Reading an antibody interface with an actinomycete carrier domain

The antibody fragment studied here covers a patch of loops and helical segments on a carrier domain-containing protein from Actinomycetes. Much of the patch comes from one stretch of chain in which aspartates and glutamates are interspersed with leucines, a proline and an isoleucine, so the surface presents negative charge and nonpolar side chains side by side.

Target sequence: MTTQTREDISSELLTFIRESFLAGDPEGELDADTPLLELGILNSLNTATLIAHLGERFGVHVPLMDVTATTFKSVRTLSEIVHESLSRK

Starting antibody, heavy and light variable domains: VH: QVQLVQSGAEVKKPGSSVKVSCKASGGNFSRSLISWVRQAPGQGLEYLGWIFPGLSYTKYNEKFKGRVTITADKSTSTAYMELSSLRSEDTAVYYCARDRDLYDESEEPTLYWGQGTMVTVSS VL: DVVMTQSPLSLPVTLGQPASISCRSSQSSLDPLGGTLLYWFQQRPGQSPRRLIYKVSNRLSGVPDRFSGSGSGTDFTLKISRVEAEDVGVYYCMQTLNGIGTFGQGTKLEIK

Predicted starting complex, target first:
Amino acid sequence: MTTQTREDISSELLTFIRESFLAGDPEGELDADTPLLELGILNSLNTATLIAHLGERFGVHVPLMDVTATTFKSVRTLSEIVHESLSRK
Amino acid sequence: QVQLVQSGAEVKKPGSSVKVSCKASGGNFSRSLISWVRQAPGQGLEYLGWIFPGLSYTKYNEKFKGRVTITADKSTSTAYMELSSLRSEDTAVYYCARDRDLYDESEEPTLYWGQGTMVTVSS
Amino acid sequence: DVVMTQSPLSLPVTLGQPASISCRSSQSSLDPLGGTLLYWFQQRPGQSPRRLIYKVSNRLSGVPDRFSGSGSGTDFTLKISRVEAEDVGVYYCMQTLNGIGTFGQGTKLEIK
């Protein structure tokens, strides 16, 4: 069983968000601390898409009621939650 | 101290375009939203859109979609708003405004305004 | 399209008396992730606008405590407990929805 590091998870999430929500991020400027919620990069629809991806890619299932401004504000907070979830398995 | 200095007043003919500049000093230009708001003489405030320079990420008021282009040059800390196909109804003072550094959650969301740029559209 | 409706549009007030400005949104602004992004601005004669209150009720530094904001859902209120001469100007509510701000029409506050 391969255990992903938080940094591996962060890199995958950055790629997913670039491709899915930012038209590939042609300026290459998205980083782990980019405020996804404040910029509206994550909204009700995009958040549901991201949650589905977390389930499909990582086996991590986040109920929508547990989505908070703290947990979904950036790739950094998301990767921490994904990593912690995977470590408990 | 954060300061926003806008380009000077413009007189334009209908059908032409105008590009207003907004030079920011102080703070972190790349990490703050730069918004554009206008006010026609004797009228209220109207939001045009904004840019997040760090991603060149923009949002526009649908009322102006297709006529407004907002850009930024990080190397000069300058934002631009271009309005095309000008009409007499576009006569207004145009303001830029800068929000807090979005990466600094401890910063109070004080909004810093430029001095305004009068754009007059007349035949 | 979101419509923000202010009432009254003109508000003459005697110095030292309270003032109250209503703002109603055509759409609920409750964002399950970000809360209500409703703001109040003041524009003194001849000046650029100034943000007074953010997220319904939070005063910015330098805003006197006689200003207070309240409300929820689609109905919001700005109150000034004791109007002073320096409070003359136009007051705007603004709601951010889908990343774009929409201003109310403005309320002109004048001293009687």

All the structures and binding outcomes below are computed predictions, and none has been measured. Residues are numbered sequentially along each chain, not by an antibody numbering scheme. Antibody residues are labelled heavy or light, and all others belong to the target.

At the start, the second and third heavy-chain binding loops, CDR-H2 and CDR-H3, supply most of the contacts, and the first light-chain loop, CDR-L1, touches the target beside them. Each candidate makes one substitution in the reference, meaning the best design so far, and is compared with it. The starting antibody is the first reference.

The first candidate is light Leu33Phe, in CDR-L1, where the leucine rests against target Leu37 and Val67. Predicted binding is about the same, and the reference stays. The phenylalanine keeps those partners and also reaches Thr68 and Ala69. A larger ring can cover more surface, but the added contact brings no clear benefit in this design.

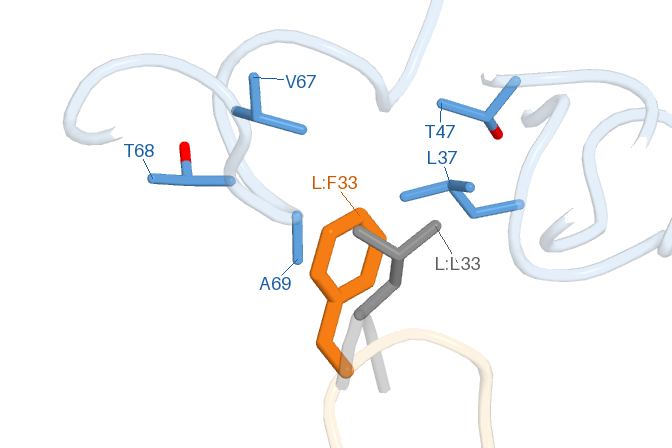
Light Leu33Phe, with the old side chain in gray, the new one in orange, and target Leu37, Thr47, Val67, Thr68 and Ala69 in blue. In every panel, a dashed line is a polar contact in that particular model; only those that persist from model to model count as bonds in the text.

Heavy Leu102Ile alters a CDR-H3 residue that lies against target Pro35 and Leu39. The modelled interaction is essentially unchanged, so the leucine is retained. Isoleucine touches the same residues and adds Glu38, while light Leu33 loses touch with Val67. The two side chains have the same size and differ in branching, which this spot appears to tolerate.

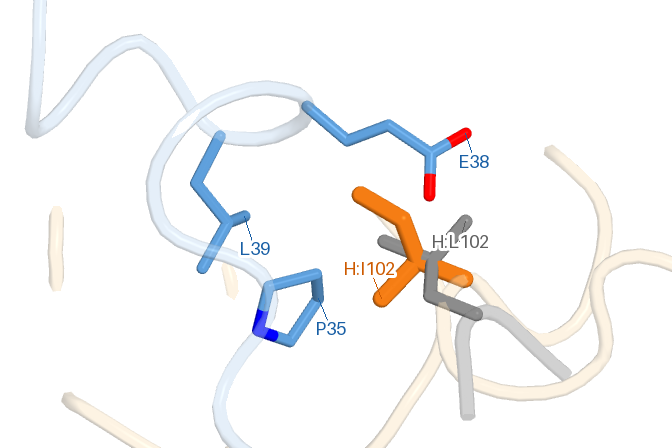
Heavy Leu102Ile beside target Pro35, Glu38 and Leu39.

Next door in CDR-H3 comes heavy Tyr103Ser. The tyrosine hydrogen-bonds to target Asp31 and Thr34 and lies along Asp33, Thr34 and Pro35. Predicted binding is far weaker with serine, and the candidate is set aside. No reliable bound arrangement emerges, so there are no new contacts to read. Serine has a hydroxyl too, but it probably cannot reach the same partners, and it offers nothing in place of the ring.

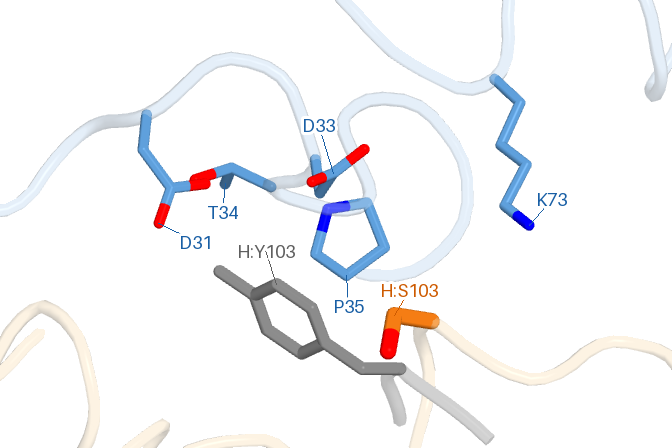
Heavy Tyr103Ser with target Asp31, Asp33, Thr34, Pro35 and Lys73.

Heavy Tyr57Phe removes the hydroxyl from a CDR-H2 ring that touches target Leu22, Leu39 and Ile41. This leaves predicted binding about level, and the reference stands. Phenylalanine still meets Leu22 and Ile41, though no longer Leu39, and light Leu33 picks up Thr47. With such nonpolar partners, the hydroxyl seems to contribute little.

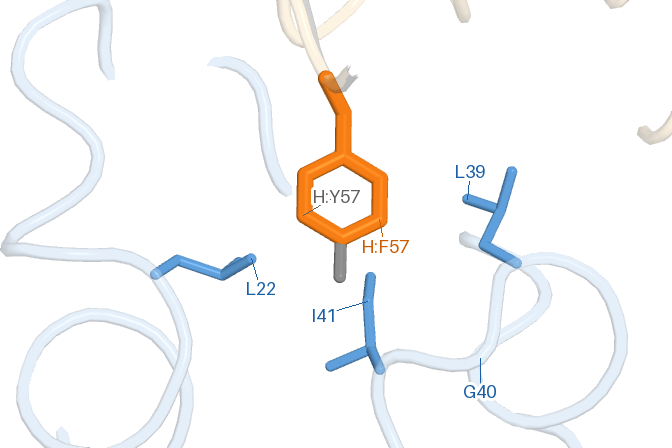
Heavy Tyr57Phe near target Leu22, Leu39, Gly40 and Ile41.

Heavy Tyr103Asp puts a short acidic side chain in place of the tyrosine that bonds to target Asp31 and Thr34. The modelled interaction gets much weaker, and the antibody cannot be placed on the target with confidence. Loss of the ring may be explanation enough, although a negative charge near Asp31 and Asp33 could add repulsion.

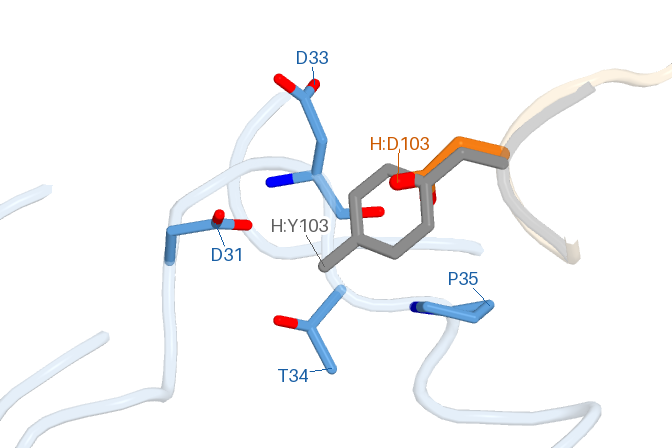
Heavy Tyr103Asp with target Asp31, Asp33, Thr34 and Pro35.

In CDR-H2, heavy Leu55Tyr replaces a leucine that sits against target Glu29 and Leu30. Predicted binding is much weaker, so the leucine stays. The prediction gives no dependable structure of the complex. One possibility is that the broad, rigid ring does not fit where the leucine meets this target loop.

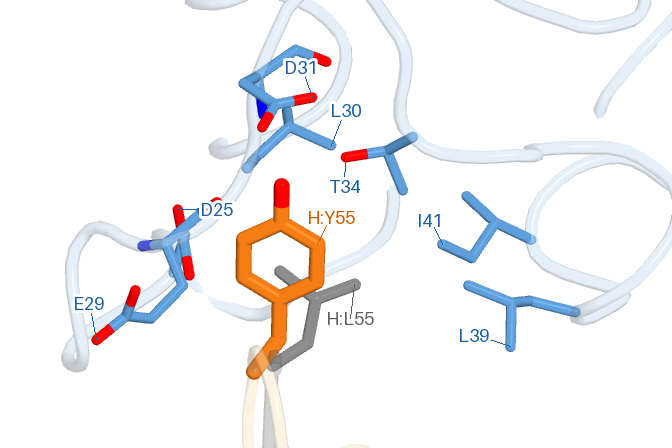
Heavy Leu55Tyr laid onto the reference's pose, with nearby target residues including Glu29, Leu30 and Asp31.

Heavy Tyr103His offers a different aromatic ring to the target stretch from Asp31 to Pro35, where the tyrosine both packs and hydrogen-bonds. The result is a far weaker modelled interaction, with no trustworthy pose. Histidine is shorter and more polar than tyrosine, so an aromatic ring as such seems insufficient here.

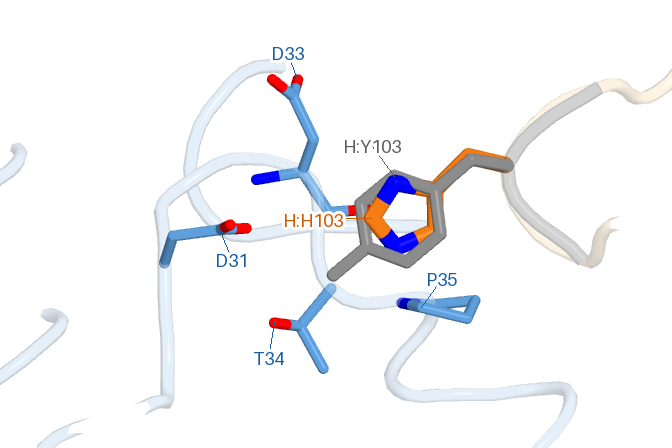
Heavy Tyr103His alongside target Asp31, Asp33, Thr34 and Pro35.

With heavy Tyr103Ile, a branched hydrocarbon replaces the ring lying on target Asp33, Thr34 and Pro35. Predicted binding weakens sharply, and the geometry of the complex is left uncertain. Isoleucine is nonpolar enough to suit a proline, but it has neither a flat face nor a side-chain group for hydrogen bonding, and either lack may matter.

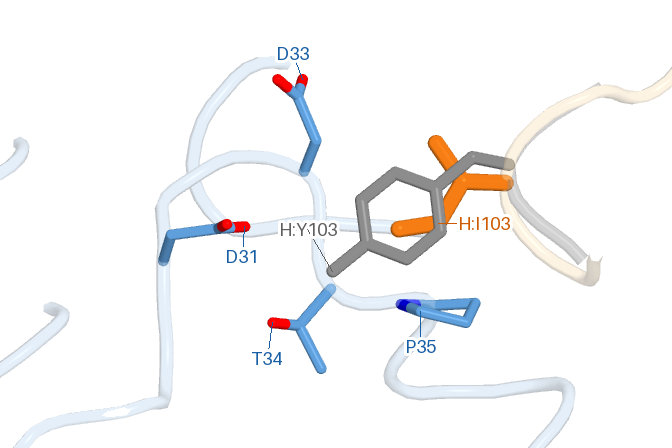
Heavy Tyr103Ile near target Asp31, Asp33, Thr34 and Pro35.

Heavy Pro109Glu lies farther along CDR-H3, at a proline with no consistent contact with the target. The modelled interaction holds steady, and the substitution is not carried forward. Glutamate makes no lasting contact either, which probably explains why a considerable change in charge and backbone freedom has so little effect.

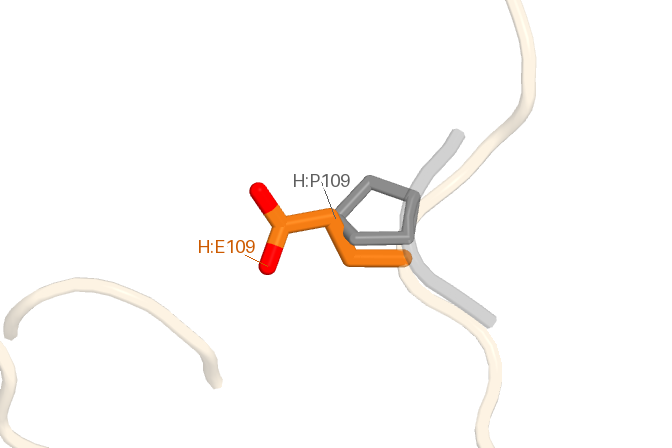
Heavy Pro109Glu, with no target residue close enough to be drawn.

Heavy Leu55Lys brings a positive charge to the position where leucine touches target Glu29 and Leu30. Predicted binding comes out about the same, and the reference keeps its leucine. The lysine stays against Glu29 and forms a salt bridge with Asp31, but it leaves Leu30 and the antibody shifts. Heavy Tyr57 gives up Leu22 for contact with Glu29 and a hydrogen bond to the Leu30 backbone, and light Pro32 meets Asn43. Meanwhile heavy Lys74 loses its salt bridge with Glu29, and heavy Leu102 comes off Leu39. The gains and losses plausibly cancel. Lysine's flexibility may let it settle where tyrosine's ring does not.

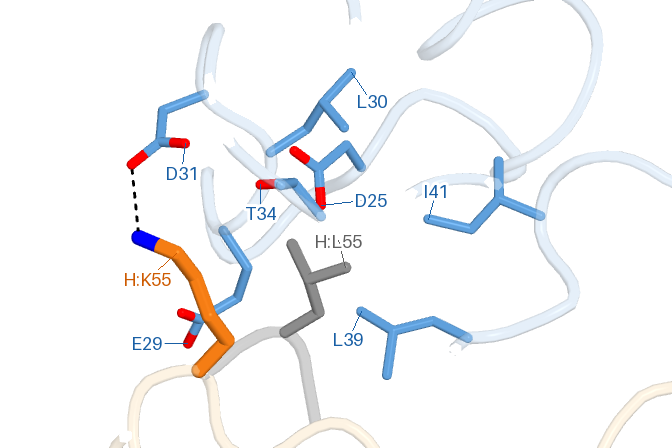
Heavy Leu55Lys among target residues including Asp25, Glu29, Leu30 and Asp31.

Heavy Phe52His changes a CDR-H2 ring that rests on target Leu39. The modelled interaction becomes far weaker, and no convincing bound structure is found. A leucine side chain offers histidine's nitrogens no hydrogen-bond partner, so the position probably needs a less polar surface. The phenylalanine is kept.

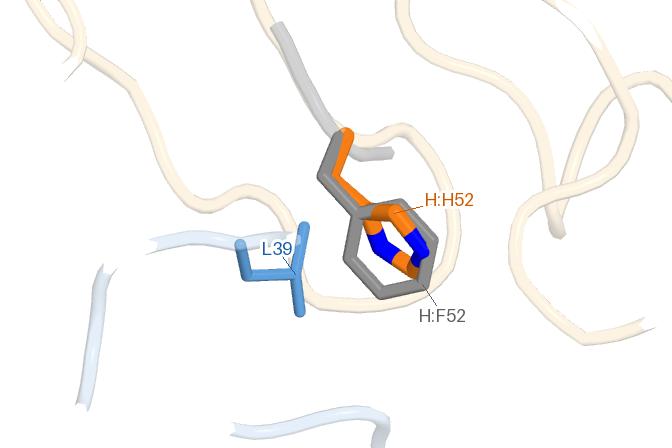
Heavy Phe52His next to target Leu39.

Heavy Tyr103Leu tries another nonpolar shape in place of the tyrosine that covers target Pro35 and bonds to Asp31 and Thr34. Predicted binding is far weaker, again without a reliable pose. Since leucine and isoleucine fare alike, the position of the branch is unlikely to be the problem.

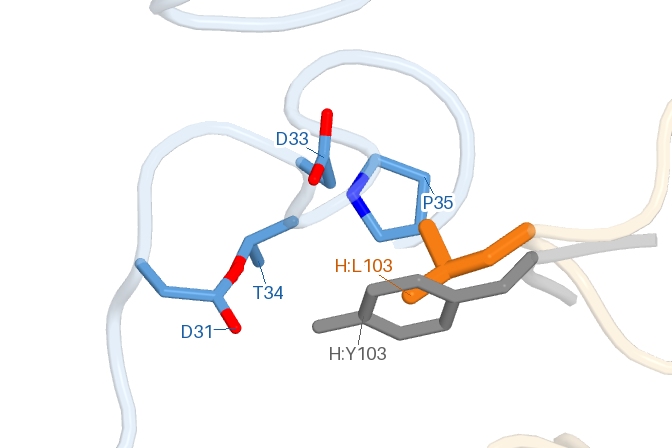
Heavy Tyr103Leu with target Asp31, Asp33, Thr34 and Pro35.

Light Gly34Leu adds a side chain in CDR-L1, where the glycine has no regular contact with the target. The modelled interaction gets stronger, and this candidate becomes the reference. The new leucine lies against target Leu37. Its neighbour, light Leu33, now reaches Thr68, and heavy Lys74 in the framework gains a salt bridge with Glu27. The likely benefit is that two leucines shield each other from water, perhaps helped by a small adjustment across the interface.

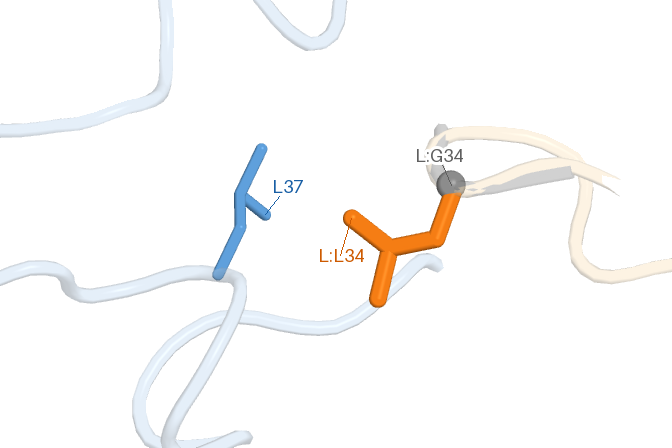
Light Gly34Leu beside target Leu37.

Heavy Tyr103Ala trims the tyrosine to a methyl group. In the current reference, that tyrosine touches target Asp33, Thr34 and Pro35 and hydrogen-bonds to Thr34. Predicted binding is much weaker, and the antibody has no well-defined placement. Alanine removes both ring and hydroxyl, and the added light-chain contact apparently cannot make up for them.

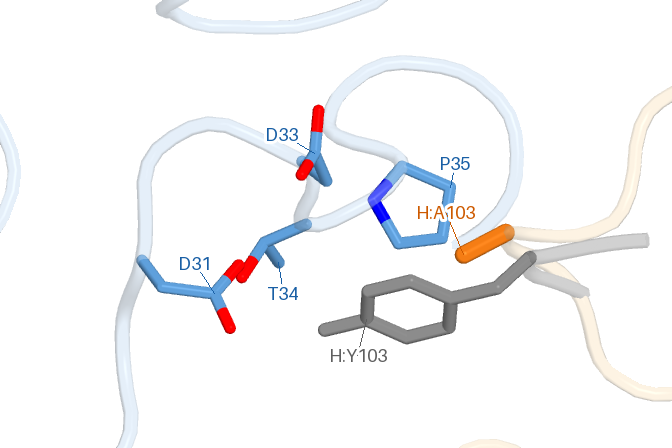
Heavy Tyr103Ala near target Asp31, Asp33, Thr34 and Pro35.

Light Leu33Phe is now made in the reference carrying light Leu34, where light Leu33 touches target Leu37, Val67 and Thr68. Predicted binding is stronger, and the candidate, with both light-chain substitutions, takes over as the reference. The ring keeps those partners and extends to Asn43, Ser44, Thr47, Ala69 and Phe72, although heavy Lys74 loses its bridge to Glu27. The same substitution is neutral in the starting antibody, and the two backgrounds differ only at light position 34. Leucine there may brace the loop so that the ring settles more fully against the target. A neutral result in one background therefore need not hold in another.

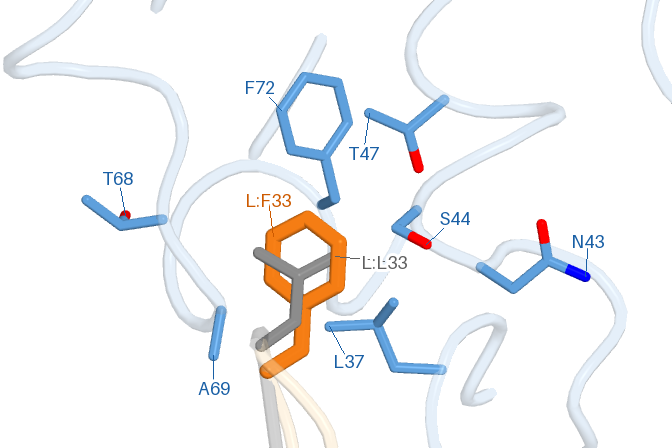
Light Leu33Phe with target Leu37, Asn43, Ser44, Thr47, Thr68, Ala69 and Phe72.

Heavy Tyr57Thr puts a small polar residue in place of the ring that now rests on target Leu22 and Ile41. The modelled interaction gets weaker, and the tyrosine stays. Threonine only grazes Leu22. Elsewhere, heavy Tyr103 regains its hydrogen bond to Asp31 and light Phe33 loses Phe72. Together with the neutral phenylalanine candidate at heavy position 57, this suggests that the ring's bulk and reach matter more than a hydroxyl.

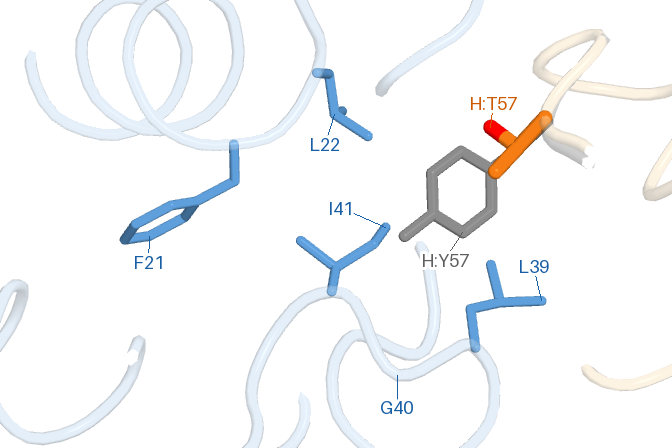
Heavy Tyr57Thr near target Phe21, Leu22, Leu39, Gly40 and Ile41.

Heavy Gly54Lys changes a CDR-H2 glycine that only brushes target Glu29. Predicted binding strengthens, making this the new reference. The lysine lies along Glu29 and forms salt bridges with both Glu29 and Asp31. Heavy Lys74 switches its bridge from Glu29 to Glu27, heavy Trp50 gains contact with Leu39, and heavy Tyr103 hydrogen-bonds to Asp31. Positive charge suits this acidic loop, and it probably helps more here than at heavy position 55 because no existing side chain has to be given up.

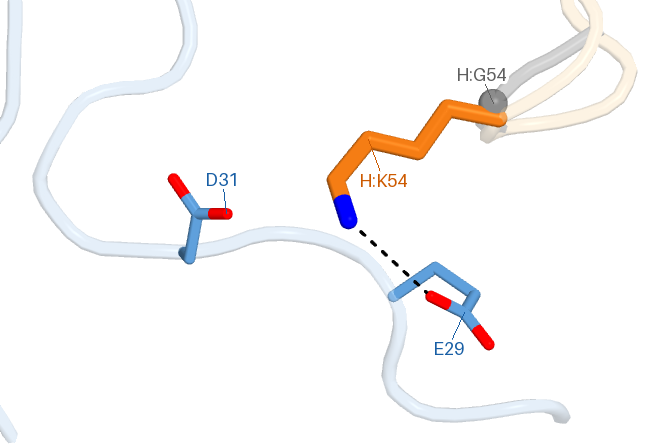
Heavy Gly54Lys with target Glu29 and Asp31.

Heavy Tyr103Thr replaces a tyrosine that now lies against target Asp31, Asp33, Thr34 and Pro35 and hydrogen-bonds to Asp31 and Thr34. The modelled interaction is far weaker, and the reference is unchanged. Threonine touches only Asp33 and makes neither hydrogen bond, and heavy Leu102 loses Leu39. New contacts do appear: heavy Phe52 meets Pro35, heavy Lys74 bridges to Glu29, and heavy Glu105 presses against Lys73. They evidently do not compensate. As with serine, a hydroxyl on a short side chain seems unable to stand in for one at the end of a ring.

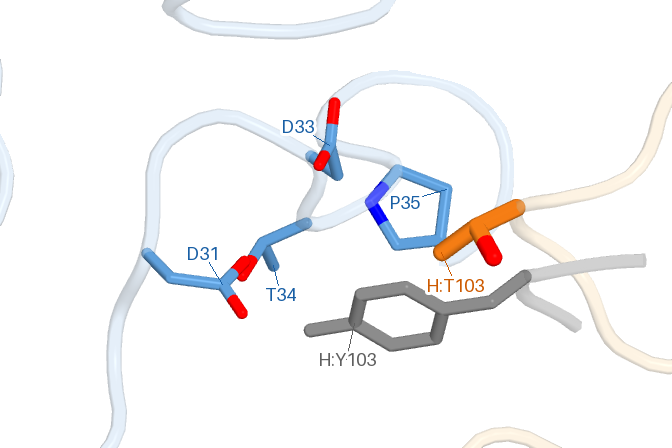
Heavy Tyr103Thr alongside target Asp31, Asp33, Thr34 and Pro35.

The best design overall carries light Gly34Leu, light Leu33Phe and heavy Gly54Lys. Its predicted binding is far stronger than that of the starting antibody, and its interface is modelled with confidence.

Final sequence: VH: QVQLVQSGAEVKKPGSSVKVSCKASGGNFSRSLISWVRQAPGQGLEYLGWIFPKLSYTKYNEKFKGRVTITADKSTSTAYMELSSLRSEDTAVYYCARDRDLYDESEEPTLYWGQGTMVTVSS VL: DVVMTQSPLSLPVTLGQPASISCRSSQSSLDPFLGTLLYWFQQRPGQSPRRLIYKVSNRLSGVPDRFSGSGSGTDFTLKISRVEAEDVGVYYCMQTLNGIGTFGQGTKLEIK

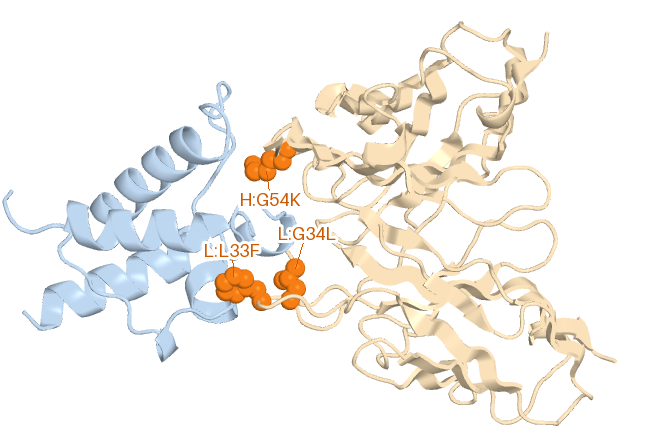
The whole final complex, with the target in pale blue, the antibody in pale orange and the side chains that differ from the start as orange spheres.

Against this target, the predictions most consistently favor tyrosine at heavy position 103, where it lies along the stretch from Asp31 to Pro35 and hydrogen-bonds to Asp31 and Thr34. They also favor nonpolar cover for the target's nonpolar residues: phenylalanine at heavy 52 on Leu39, tyrosine or phenylalanine at heavy 57 on Leu22 and Ile41, and leucine or isoleucine at heavy 102 on Pro35 and Leu39. In the light chain, they favor leucine at 34, against Leu37 and Glu38, together with phenylalanine at 33, which spans Leu37, Asn43, Ser44 and Val67 to Ala69.

For the acidic loop, the predictions favor lysine at heavy 54, facing Glu29 and Asp31, while lysine at heavy 55 offers no advantage over leucine. The final model also places heavy Trp50 on Leu39 and pairs heavy Lys74 with Glu27, heavy Arg100 with Glu38 and heavy Glu105 with Lys73, though no candidate tests those positions. The changes to avoid, judging by predicted binding, are a small, acidic, aliphatic or histidine side chain at heavy 103, histidine at heavy 52, tyrosine at heavy 55, and a short side chain such as threonine at heavy 57.